User: The target is a mannose-6-phosphate isomerase-like protein (cupin superfamily) from bacteria.

Target sequence: MHHTSRLAAEFEAIDKYWSPRVIAAANGQYVKIAKVMGDFVWHSHAGEDEFFLVHRGTFVLRYRDGSRTVLKAGDFHVVPRGVEHFPSAPEETWILFVEPAQTKHAGDTETERTRSIEEQTAHLRRETSGIEG

Starting nanobody, numbered sequentially: QLQLVESGGGLVQAGGSMRLSCAASGTDRIIVMGWHRQAPGKQRELVARIVGEYTKYDDSVKGRFTISRDNTKNTVYLQMNSLKVEDTAVYYCAAVAFGSKITGGGFNYWGQGTQVTVSS

All structures and outcomes here come from computation, not from measurement.

How does a candidate with the binder substitutions I31Y and R49W fare?

Advisor: It is predicted to bind far more weakly, so the starting design remains the running best. There, I31 in CDR1 rests against the target's Y17 and M37, and R49 in CDR2 hydrogen-bonds to the backbone of target P90. The candidate cannot be placed reliably. Either aromatic replacement may be too bulky, but their effects cannot be separated.

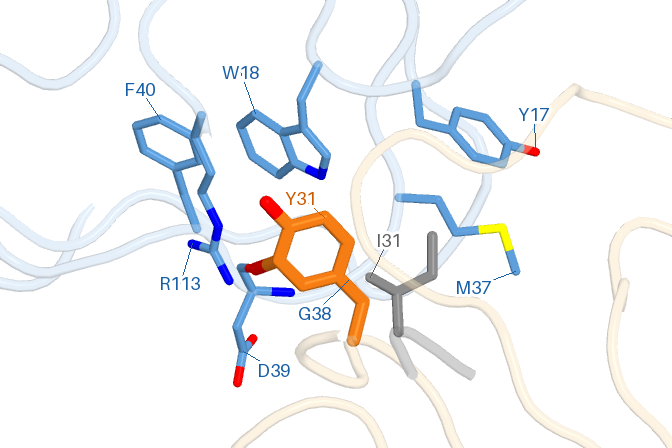
I31Y near target Y17 and M37, with the old side chain gray, the new one orange and target residues blue. Dashes in these pictures mark polar contacts in a single prediction; the description keeps to bonds found in a majority of the models.

User: What about Y54F with K101R?

Advisor: Predicted binding is essentially unchanged, and neither substitution is kept. In CDR2, losing the hydroxyl of Y54 removes a hydrogen bond to target R68, while the ring stays against target P90 and gains V60. In CDR3, K101 only grazes the target's D15 and K16, whereas R101 forms a salt bridge with D15. Binder V51 also picks up target G38. These gains may offset the lost bond, or each may matter little.

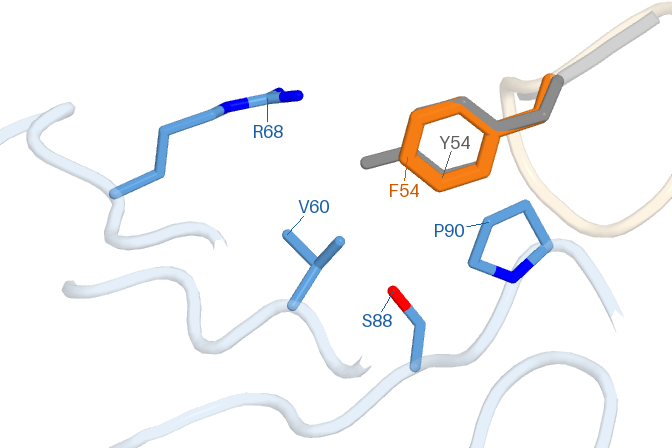
Y54F with target V60, R68, S88 and P90.

User: And F98I with I102D?

Advisor: Computed binding goes down sharply, and no dependable complex emerges. In the running best, the CDR3 residue F98 lies against the target's W18, F40 and R113. Binder I102 contacts target D15, K16, Y17 and K35, and shares a backbone hydrogen bond with D15. Removing the aromatic ring could be costly, as could putting a carboxylate beside the acidic D15.

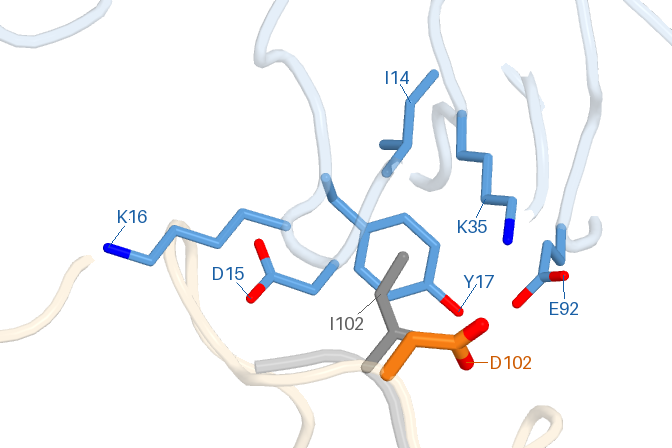
I102D laid onto the earlier design's pose, with target D15, K16, Y17 and K35.

User: What happens with K101R and I102F?

Advisor: The pair is computed to be unfavorable. Unlike the lysine, R101 sits against target D15 and forms a salt bridge with it, but it also approaches the target's positive K16. F102 retains the backbone bond and the contacts with target D15 and Y17, yet loses K16 and K35. Since K101R also appears in a candidate with no net change, the likelier cause is that a flat ring fits this site less well than branched isoleucine.

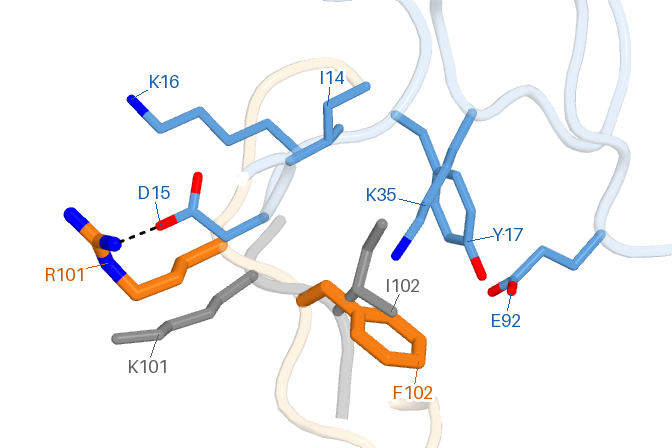
I102F and K101R with target D15, K16, Y17 and K35.

User: How about G52D and Y54L?

Advisor: Predicted binding is much weaker, and the candidate's position on the target is uncertain. Binder G52 lightly brushes target D39, so an aspartate there might be repelled or crowded. Leucine at 54 lacks both the hydroxyl that bonds to target R68 and the ring that covers P90. Either substitution could be responsible.

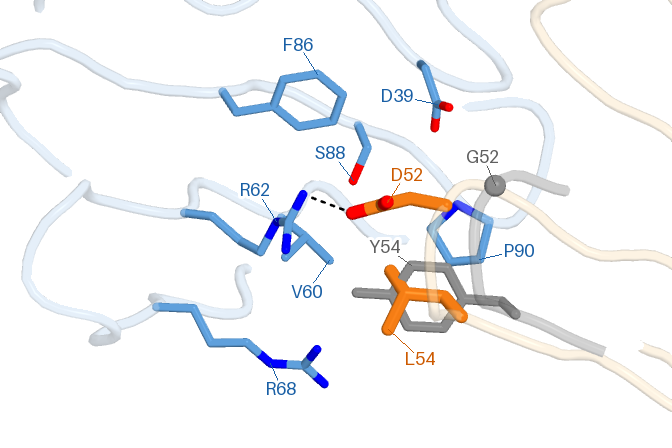
Y54L and G52D with target D39, R68 and P90.

User: What do G99Q and I102E do?

Advisor: They are computed to be strongly unfavorable, leaving no trustworthy arrangement to inspect. Binder G99 skims the target's K16 and Y17, where glutamine may lack room or alter the loop's shape. I102E again puts an acid in place of a hydrophobic side chain beside target D15. Both candidates with an acid at 102 fare poorly, although each carries another substitution.

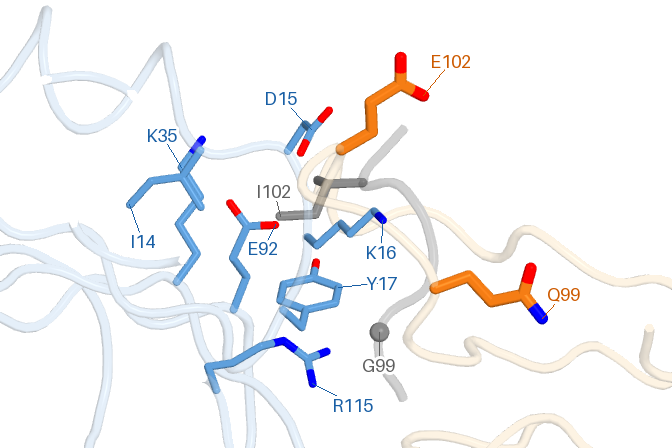
I102E and G99Q laid onto the earlier design's pose, with target D15, K16, Y17 and K35.

User: Suppose I31S, Y54W and F98D come together?

Advisor: Computed binding goes down, so the starting design is still the running best. The new contacts cannot be assigned with confidence. Serine offers less surface to the target's Y17 and M37, aspartate is a poor chemical match for its W18 and F40, and tryptophan lacks the hydroxyl that bonds to its R68. The result cannot be pinned on any one of them.

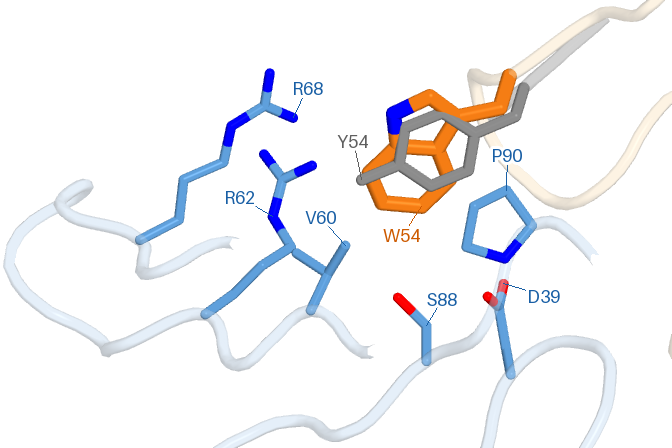
Y54W with target V60, R62, R68 and P90.

User: And Y54W with S100A?

Advisor: This candidate is predicted to bind more tightly and becomes the running best. W54 gives up the hydrogen bond to target R68, but spreads from P90 onto the target's V60, S88 and A89. A100, like the serine before it, has only glancing contact with target D15, K16 and Y17. The broader ring is the more visible explanation, though it is not tested alone. This also suggests that the previous candidate suffers from I31S or F98D.

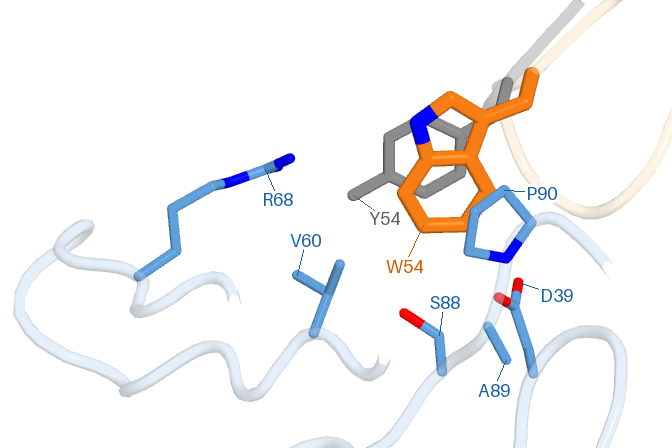
Y54W with target V60, S88, A89 and P90.

User: From there, what about W54H and F98I?

Advisor: Predicted binding is far weaker. Of the target residues that W54 covers, H54 keeps only P90. I98 still reaches the target's W18 and R113 but loses F40. Both side chains are smaller, so reduced packing at either site plausibly explains the drop.

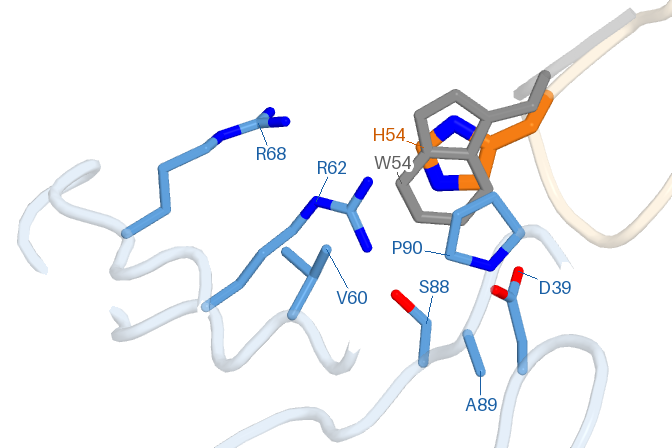
W54H with target V60, S88, A89 and P90.

User: How do I31Y and E53Q turn out?

Advisor: Computed binding goes down steeply, with no reliable placement of the binder. Neutral glutamine cannot preserve the salt bridge from binder E53 to target R62, and tyrosine may crowd the spot where I31 meets target Y17 and M37. Both candidates containing I31Y do badly, which casts suspicion on it without isolating it.

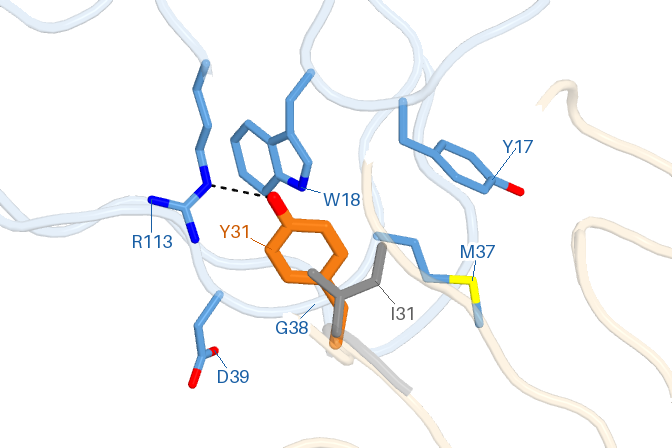
I31Y with target Y17, W18 and M37.

User: What is the effect of R49S with F98L?

Advisor: The combination is computed to be highly unfavorable. S49 loses the arginine's hydrogen bond to the backbone of target P90 and finds no lasting partner. L98, like I98, keeps target W18 and R113 but loses F40. That repeated loss suggests that an aliphatic side chain cannot span this aromatic patch as phenylalanine does.

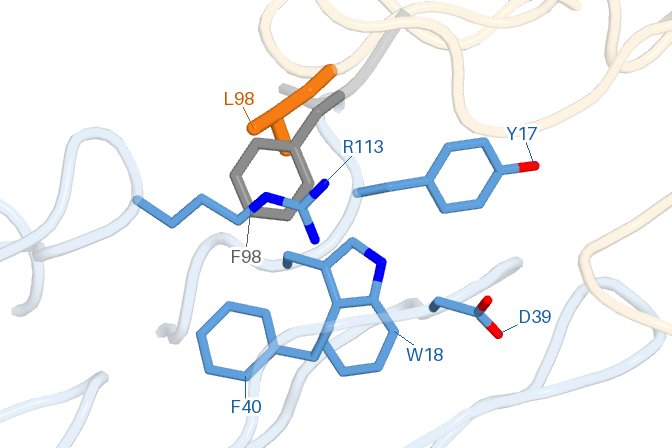
F98L with target W18, F40 and R113.

User: And R49K with W54M?

Advisor: This candidate is predicted to bind more weakly. K49 loses the bond to the backbone of target P90, and M54 touches P90 without the target's V60, S88 or A89. Target M37 also exchanges contact with binder V51 for binder V96. Flexible methionine may be unable to replace tryptophan's broad face, though the lost hydrogen bond could contribute.

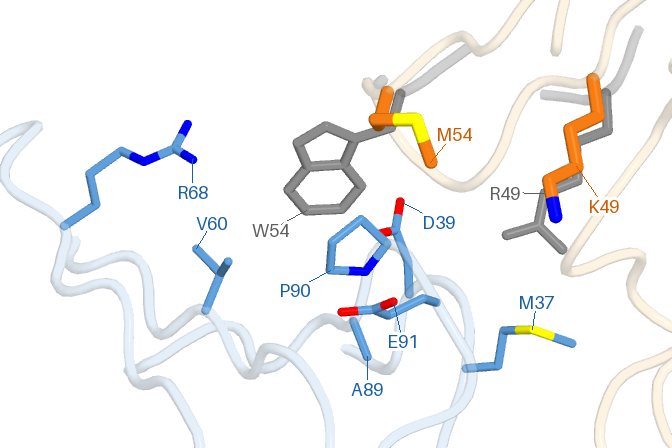
W54M and R49K with target M37, V60, A89 and P90.

User: What comes of I31L and T103I?

Advisor: Computed binding goes up, and both join Y54W and S100A in the running best. L31 stays against target Y17 while trading M37 for W18. Binder position 103 has no persistent target contact as either threonine or isoleucine. It might influence the shape of CDR3, but the contacts do not clearly explain the gain.

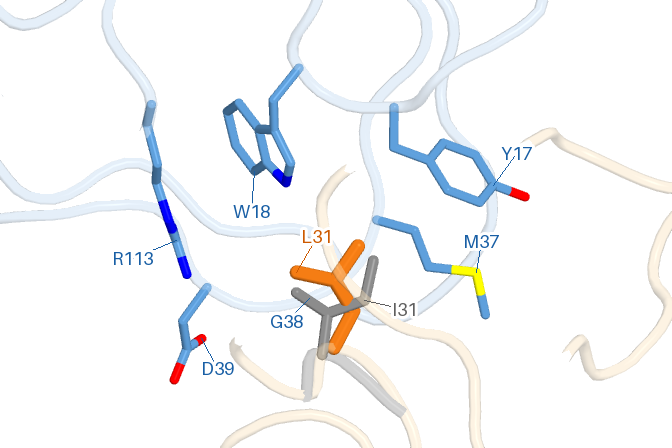
I31L with target Y17, W18 and M37.

User: What if D28E accompanies the reversal L31I?

Advisor: Predicted binding holds about level, so the running best keeps D28 and L31. Neither acid at 28 engages the target steadily, and I31 moves back from target W18 to M37. The backbones of binder G99 and A100 gain hydrogen bonds to that of target Y17. Isoleucine and leucine seem similarly acceptable at 31, hinting that T103I contributes to the preceding gain, although D28E clouds the comparison.

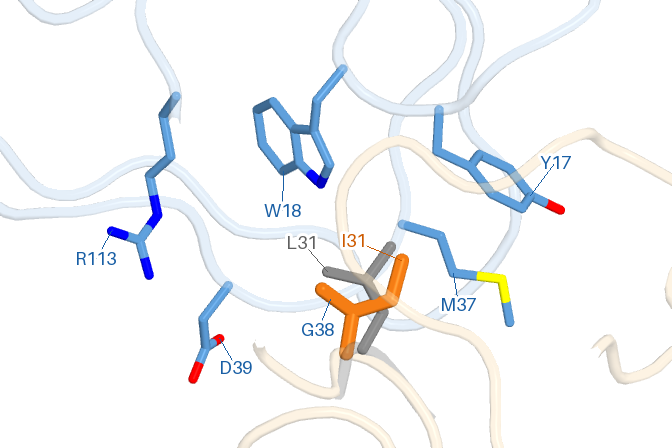
L31I with target Y17, W18 and M37.

User: How about L31I, R49K and A97P together?

Advisor: Predicted binding is stronger, and all three pass into the running best. I31 now reaches target M37 as well as Y17 and W18. K49 loses the bond to target P90, and P97, like the alanine it replaces, makes no sustained target contact. Elsewhere, binder A100 gains a backbone hydrogen bond with target Y17, binder V51 leaves target M37, and binder D28 nears the similarly charged target E112.

Proline restricts the backbone and may hold CDR3 in a suitable shape, but its effect is not isolated. The hydrogen bond from R49 appears dispensable here.

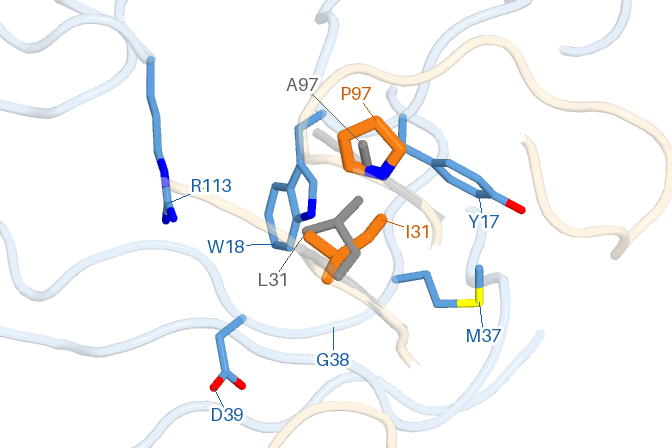
L31I and A97P with target Y17, W18 and M37.

User: What do V32L and A100S do?

Advisor: Computed binding goes down a great deal, and neither is kept. L32 contacts target M37 just as valine does. S100 loses the backbone hydrogen bond to target Y17 and merely brushes D15 and K16. Serine can make the same backbone bond as alanine, so the loss suggests a shift in the loop or the docking, which either substitution might cause.

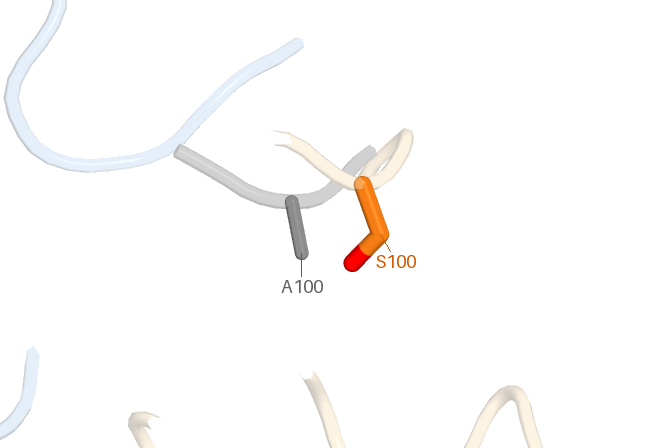
A100S, with no target residue close enough to be drawn.

User: Which design is best overall, and what does this target want from a binder?

Advisor: The best carries R49K, Y54W, A97P, S100A and T103I. It is predicted to bind far more tightly than the start, with a confidently modelled interface.

Final sequence: QLQLVESGGGLVQAGGSMRLSCAASGTDRIIVMGWHRQAPGKQRELVAKIVGEWTKYDDSVKGRFTISRDNTKNTVYLQMNSLKVEDTAVYYCAAVPFGAKIIGGGFNYWGQGTQVTVSS

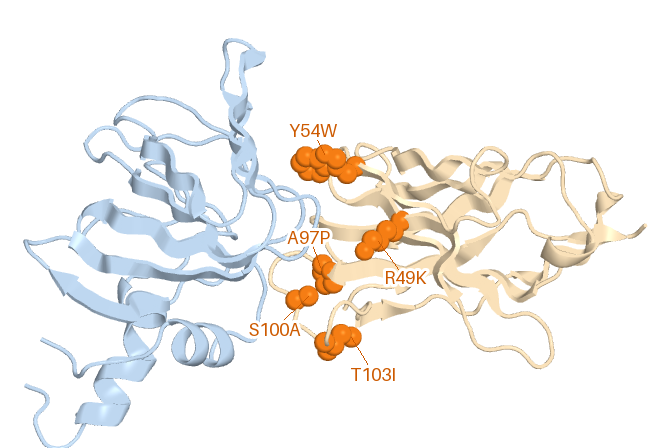
The final complex, with the target pale blue, the binder pale orange and side chains that differ from the start as orange spheres.

The predictions favor broad aromatic side chains at binder positions 54 and 98: tryptophan across the target's V60, S88, A89 and P90, and phenylalanine against its W18, F40 and R113. They favor branched hydrophobic residues elsewhere, with isoleucine or leucine at 31 beside target Y17, valine at 32 on target M37, and isoleucine at 102 along target D15 to Y17 and K35.

The best design also keeps an acid at 53 for salt bridges with target R62 and R68. Its CDR3, carrying P97 and I103, bonds through the backbones of A100 and I102 to target Y17 and D15.

Because the substitutions come in groups, the warnings are inferences. The predictions argue against smaller side chains such as leucine, histidine or methionine at 54, nonaromatic residues at 98, acids at 52 or 102, loss of the charge at 53, and extra bulk at 31, 32 or 102.